Side-chain recognition at a LytTR-type protein

The target was an HTH LytTR-type domain-containing protein. Its site comprised two strands near the amino terminus and neighboring helices, and the binder was a 92-residue minibinder. All structures and outcomes described here came from computational prediction, not measurement.

Target sequence: MMKLRIEIDGNLEETEIVIKTPTLTDEIADLQRLLQESKAPRLTFYKGTGEYYLDLSEILFFETEGSKIYAHNQKEAYEVRLKLYELESILPRYFNRVSKSTIANIRQIYSVDKSFSGTGTISFYQTHKEVHVSRHYQSLLKENLRNMR

Starting binder: EIIIRMTRSVLKKFIRYLKDYDYDDDGDDDDYYFTFDDEDDDEIVYLTFDFNDDDKGEIEFSSDKLLMKFLSLFLRFLEQFNLPTRFRLERQ

Predicted structure:
Amino acid sequence: MMKLRIEIDGNLEETEIVIKTPTLTDEIADLQRLLQESKAPRLTFYKGTGEYYLDLSEILFFETEGSKIYAHNQKEAYEVRLKLYELESILPRYFNRVSKSTIANIRQIYSVDKSFSGTGTISFYQTHKEVHVSRHYQSLLKENLRNMR
Amino acid sequence: EIIIRMTRSVLKKFIRYLKDYDYDDDGDDDDYYFTFDDEDDDEIVYLTFDFNDDDKGEIEFSSDKLLMKFLSLFLRFLEQFNLPTRFRLERQ
Repeated sequence: MMKLRIEIDGNLEETEIVIKTPTLTDEIADLQRLLQESKAPRLTFYKGTGEYYLDLSEILFFETEGSKIYAHNQKEAYEVRLKLYELESILPRYFNRVSKSTIANIRQIYSVDKSFSGTGTISFYQTHKEVHVSRHYQSLLKENLRNMR
Repeated sequence: EIIIRMTRSVLKKFIRYLKDYDYDDDGDDDDYYFTFDDEDDDEIVYLTFDFNDDDKGEIEFSSDKLLMKFLSLFLRFLEQFNLPTRFRLERQ
């Protein structure tokens, strides 16, 4: 059974994760896969009777609408048959949760406007589509946008 | 064995992230609780840090599956905060 130790080191420029093991078990192989950016997830997108295999980099956001979740690009919306927390666990790191109902592609964000109530509106390139960012996620989103190059 | 090395700033962010994700807060600083409700078993992972001795903490998990879920959560935290990370595998 593996143990986990946390060490504080004020001299680090980056967080280190070290795995020490005498053998490569199936669990270690799964961990390596988790720690390395995995292959782009194979998501199936649905619209009407069609199945689509879209490029994730072109998806603007995933949003709950009623009991279903939709992936949006500039013009279309496609149903995804996964829950938001499942999407969070497999999507590339440029997708960030911005509310309880929405995961947004921060590379596609054109602007973030703050409302009087402290919530925000996210706008995307080349479309009128918008999503809301809740107060809870506002500071994290702002930090991530500032760190993006 | 898995070793995670981080700065105090990163640790504070992670602790705050854990409280937002899932928490059982009774006001004490020594113990943090979160649960994984991913299968038929609900298990509680206790994260305890001893800040008065030497900046080291050890966590024992009841299963390797639970440890893997914890690591997934930590990696998600690092990605959401866009924190640089180095990974090493050392074969003994």

The binder's first strand paired with both target strands, K3 to D9 and T15 to T21. Its fourth and fifth strands paired with one each, and its second helix lay against target L31, L34 and L35. Below, residues belong to the binder unless marked as the target's.

The first candidate carried T85W, replacing a fifth-strand threonine that touched target I17. In the prediction it outperformed the starting design, and it became the best design so far. The tryptophan kept that contact, reached target T15, L35, S38 and K39, and made a backbone hydrogen bond with K39. Its broad ring probably filled space between strand and helix that threonine could not span.

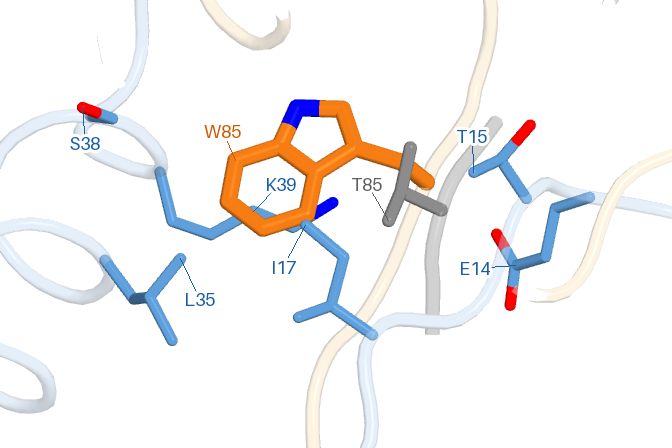
T85W beside target T15, I17, L35, S38 and K39, with the old side chain gray, the new one orange and target residues blue. Here and below, any dashes link polar atoms that lie close in one sampled model; some don't hold up in repeat predictions, and the text doesn't count them.

Next came I2V and F87W. I2, in the first strand, had touched target L4 and L31, and F87, in the fifth, target I17, L35 and Q36. Predicted binding grew stronger, and both substitutions were kept. Valine lost target L31, while tryptophan added target I19 and Q32. Wider coverage of the helix plausibly helped, although neither substitution was tested alone.

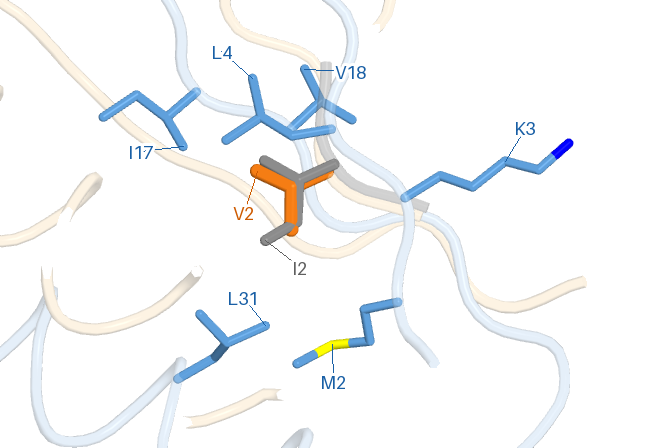
I2V among target M2, K3, L4 and L31.

Another candidate combined I3V, F49E, R86K and E90L. I3 had touched target R5, E7 and K20, and loop residue F49 target I6. R86 had formed salt bridges with target E14 and E16, and E90 with target K20. This form was predicted to grip about as tightly as the best design so far, and was set aside. Lysine preserved its bridges, but V3 lost target R5, E49 had no steady contact, and L90 gave up its bridge. The backbone pairing survived, perhaps cushioning these losses.

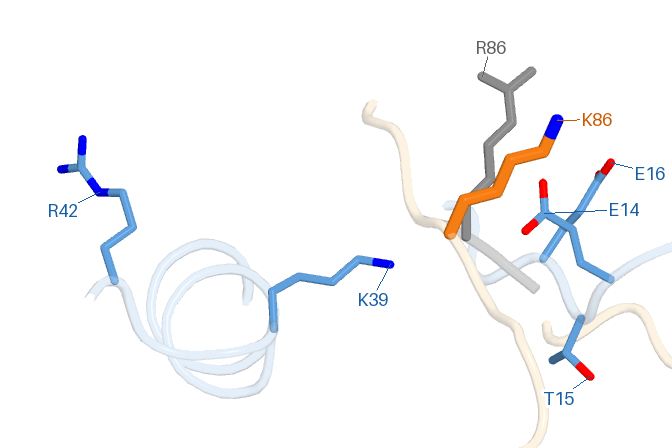
R86K near target E14, T15 and E16.

F49Y and D55L altered the contact with target I6 and a fourth-strand aspartate that packed and hydrogen-bonded with target I8. Against the best design so far, the computed outcome was a wash. Tyrosine found no steady partner, and leucine only grazed target I6 and I8, suggesting that the original contacts contributed little.

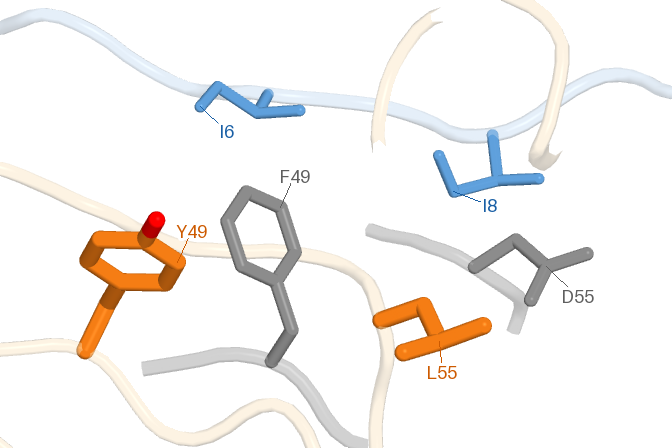
D55L and F49Y with target I6 and I8.

R8Q replaced a first-helix arginine resting on target I8. The modelled verdict was essentially no change. Glutamine scarcely reached that isoleucine, so the arginine's contact appeared dispensable.

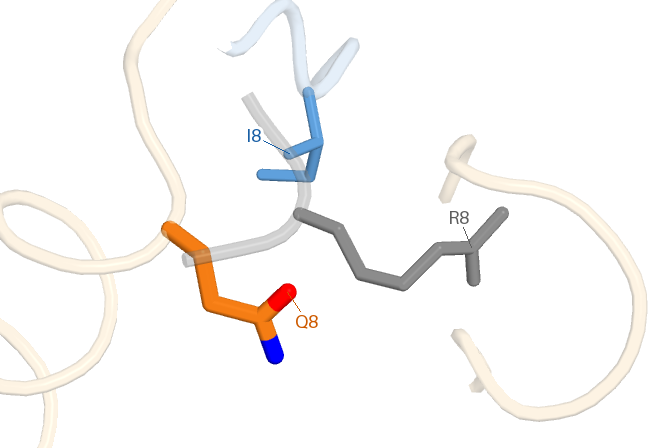
R8Q beside target I8.

E1P and E79Y replaced a terminal glutamate salt-bridged to target R5 and a second-helix glutamate with no steady partner. The pair seemed inconsequential for predicted binding. Proline lost the bridge but packed on target K20, and tyrosine touched target A40. These changes may have been minor or may have offset one another.

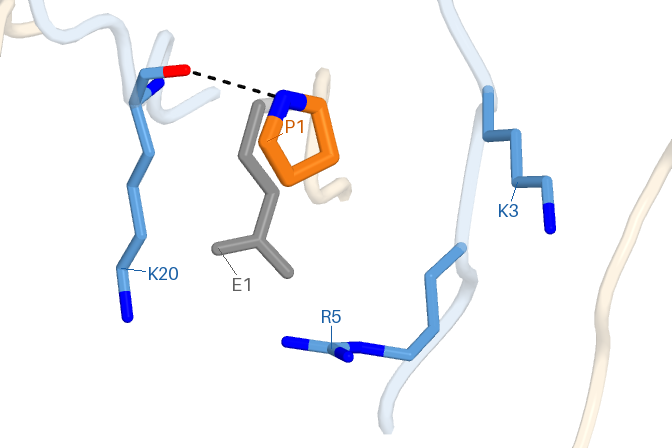
E1P near target K3, R5 and K20.

L47M changed a third-strand leucine that had no lasting contact with the target. The binder bearing it performed like the best design so far in the model. Methionine also stayed off the interface, the likely reason it made no difference.

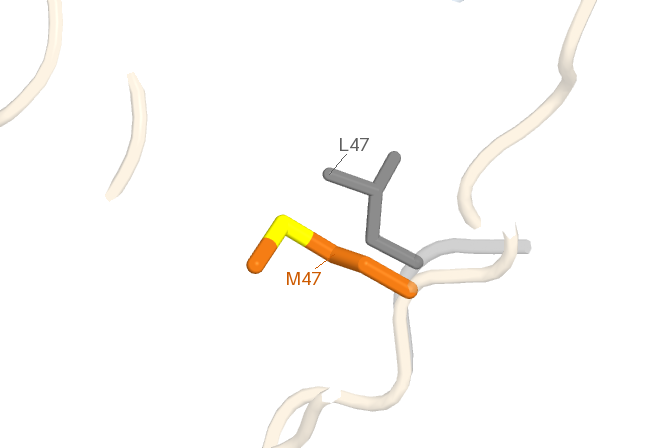
L47M, with no target residue close enough to draw.

E1R, I3V, D55S and E58R came together. E1 and E58 had formed salt bridges with target R5 and K3, respectively, while I3 had touched target R5, E7 and K20, and D55 target I8. Predicted binding strength persisted. Both bridges vanished and R1 sat near the like charges of target R5 and K20, but positions 1, 3 and 55 kept their backbone hydrogen bonds. Charge pairing here apparently counted for little.

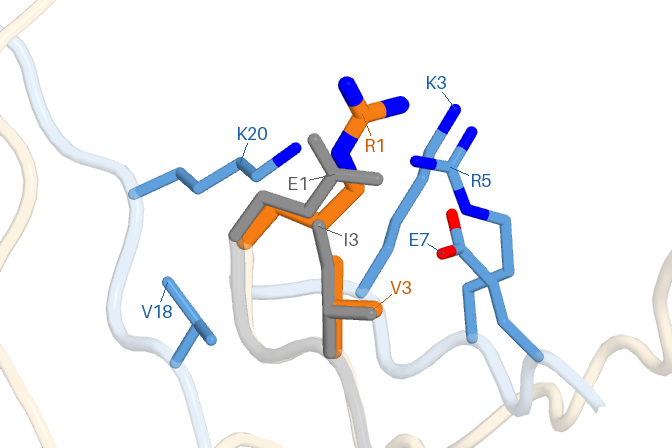
I3V and E1R near target K3, R5, E7, V18 and K20.

M6L and E90L replaced a first-strand methionine touching target I6 and the glutamate bridged to target K20. This form was expected to hold the target about as tightly. The methionine's packing and the bridge disappeared, yet both leucines maintained the strand pairing, which probably mattered more.

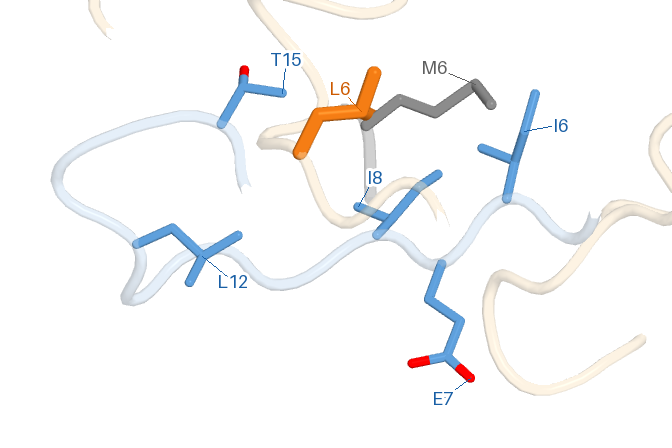
M6L near target I6, E7 and I8.

E60F changed a loop glutamate that merely brushed target K3. The predicted outcome was neither gain nor loss. The ring found no steady contact, so its hydrophobic surface presumably went unused. The best design so far still carried only T85W, I2V and F87W.

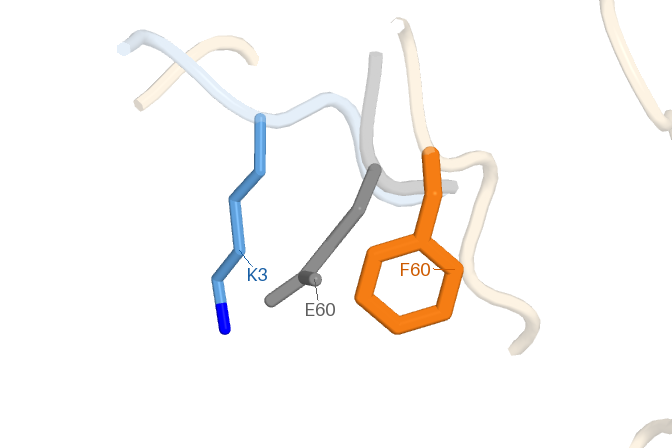
E60F near target K3.

The next candidate joined E1M, I3V, G57L and E79R. E1 had bridged to target R5, I3 had touched target R5, E7 and K20, G57 had paired with the backbone of target I6, and E79 had lacked a steady partner. The computed verdict was improvement, and all four substitutions were carried forward. Methionine packed on target K3 and R5, while V3 and L57 preserved the earlier contacts. Arginine reached target I90 and L91 and hydrogen-bonded to their backbone. Its length and hydrogen-bond donors offered a plausible explanation, but no variant isolated its effect.

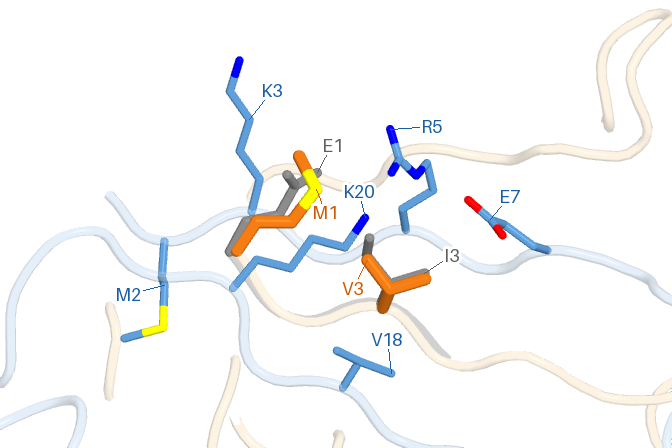
I3V and E1M near target K3, R5, E7, V18 and K20.

M1I, K56R, F61H and R76Y followed. M1 had packed on target K3 and R5, K56 on target E7, and loop residue F61 on target L4, while second-helix R76 had bridged to target E88. Together they appeared unfavorable to predicted binding and were dropped. Isoleucine retained its contacts, but R56 lay near the like charge of target R5, histidine left target L4 for target M1 and M2, and tyrosine had no steady partner. Lost hydrophobic packing and the broken bridge were both possible causes.

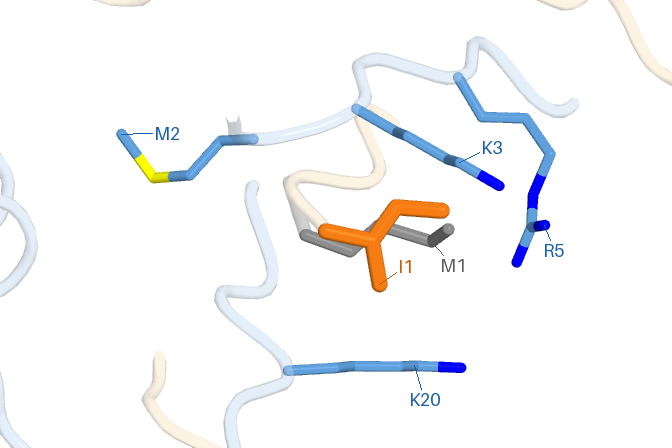
M1I near target M2, K3, R5 and K20.

V2Y, D55L, L57W and L75V were then combined. V2 had touched target L4 and L31, D55 and L57 had paired with target I8 and I6, and second-helix L75 had packed on target L34 and L35. The binder bearing them was predicted to fall far below the best design so far. Tyrosine added target M2, I19 and I28, and tryptophan packed on target I6 and I8, while L55 kept its contacts. V75 abandoned both leucines for target S38. Crowding by the rings or lost helix packing may have been responsible; D55L had been tolerated earlier.

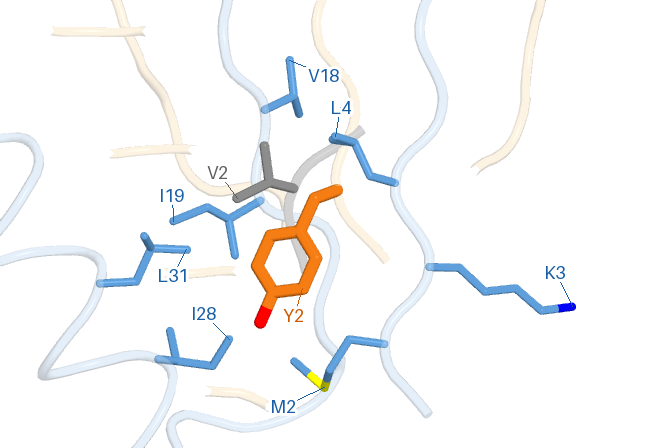
V2Y among target M2, L4, I19, I28 and L31.

M6I and D37E changed a residue paired with the backbone of target E7 and D9, and a loop aspartate that skimmed target R97 and K100. Modelled binding strength held steady. Isoleucine preserved the pairing, and glutamate reached target K100 and hydrogen-bonded to target Y137. Lost packing along the binder's first strand may have cancelled any benefit.

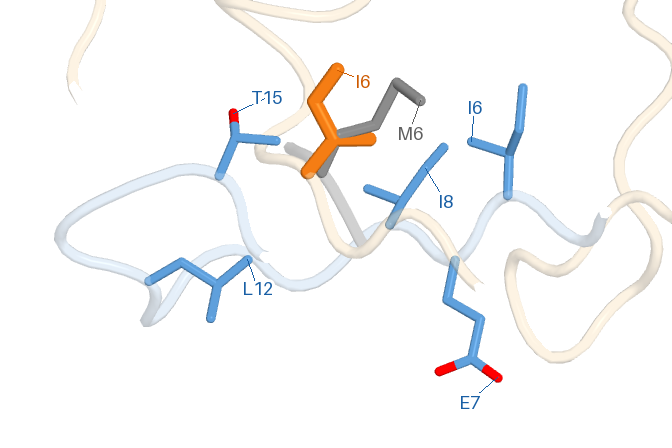
M6I near target I6, E7 and I8.

L67Q, F74V, L75F and R79L all lay in the second helix. L67 had touched target M2 and K3, F74 target T15 and I17, L75 target L34 and L35, and R79 target I90 and L91. This form was predicted to grip less tightly and was not kept. Glutamine hydrogen-bonded to the backbone of target K3, and F75 added target I17 and S38. However, V74 lost its steady contacts, and L79 touched target P92 without arginine's hydrogen bonds. Those losses probably outweighed the additions.

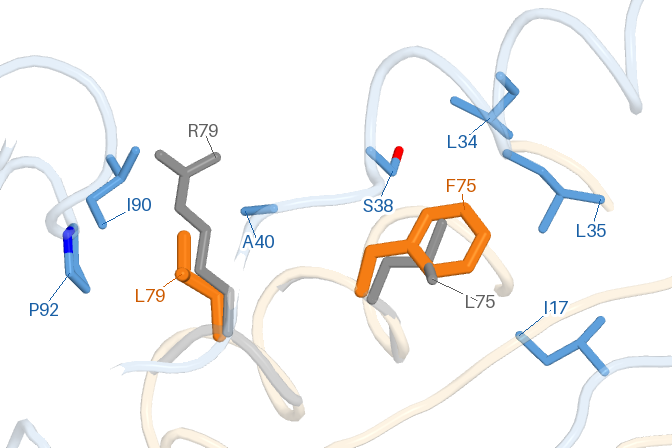
R79L and L75F with target I17, L34, L35, S38, I90 and P92.

M6I returned alongside R86K, at positions that had paired with target E7 and D9 and bridged to target E14 and E16. The computed result matched the best design so far, which stayed in place. Backbone pairing remained, and lysine bridged only to target E16, which was apparently sufficient.

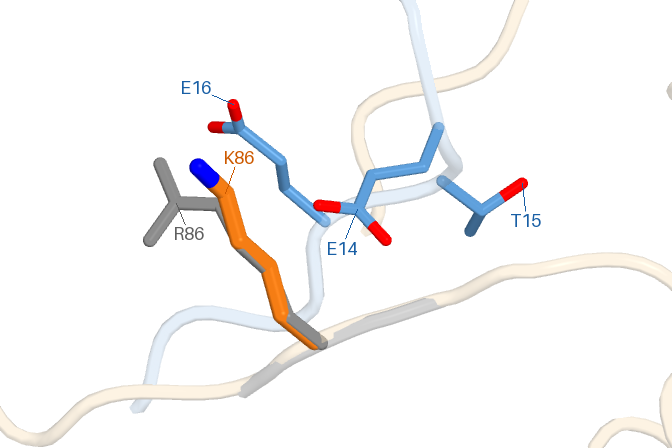
R86K beside target E14, T15 and E16.

R8I and L71F replaced the arginine on target I8 and a second-helix leucine packed against target I17 and L34. The predicted verdict was impairment. Isoleucine made only glancing contact, while phenylalanine kept target I17 but exchanged target L34 for target L4 and L31. Since R8Q had loosened the same contact harmlessly, a poorly fitting ring was the likelier cause, though it was not tested alone.

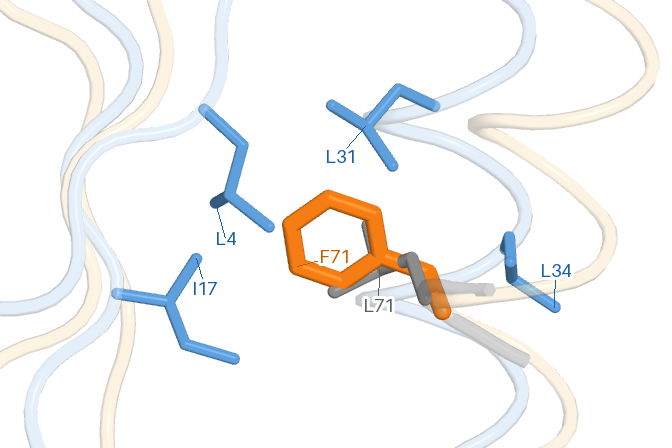
L71F among target L4, I17, L31 and L34.

The best design overall carried E1M, I2V, I3V, G57L, E79R, T85W and F87W. It was predicted to bind far better than the start, with a confidently modelled interface.

Final binder: MVVIRMTRSVLKKFIRYLKDYDYDDDGDDDDYYFTFDDEDDDEIVYLTFDFNDDDKLEIEFSSDKLLMKFLSLFLRFLRQFNLPWRWRLERQ

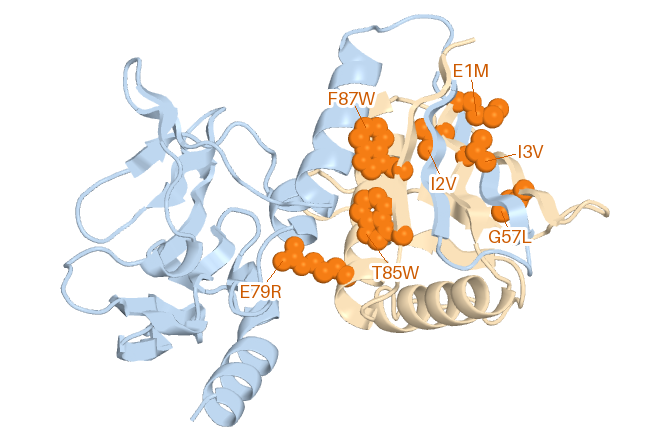
The final complex, with the target pale blue, the binder pale orange and the side chains that differ from the start as orange spheres.

The predictions favored a binder that paired its backbone with both target strands and filled the hydrophobic surface between strand and helix. Tryptophan at 85, against target I17, L35, S38 and K39, had the clearest support. Evidence from combined substitutions also favored tryptophan at 87, a compact aliphatic residue at 2, phenylalanine at 61 and 74, leucine at 71 and 75, and arginine at 76 and 79, facing target E88 to L91. Positions 1, 3, 6, 55 and 90 tolerated variety, and several salt bridges along the strands seemed expendable. The changes to avoid, each seen only within a group, were larger rings at 2, 57, 71 or 75, shrinking 74 or 75 to valine, and removing the helix's arginines.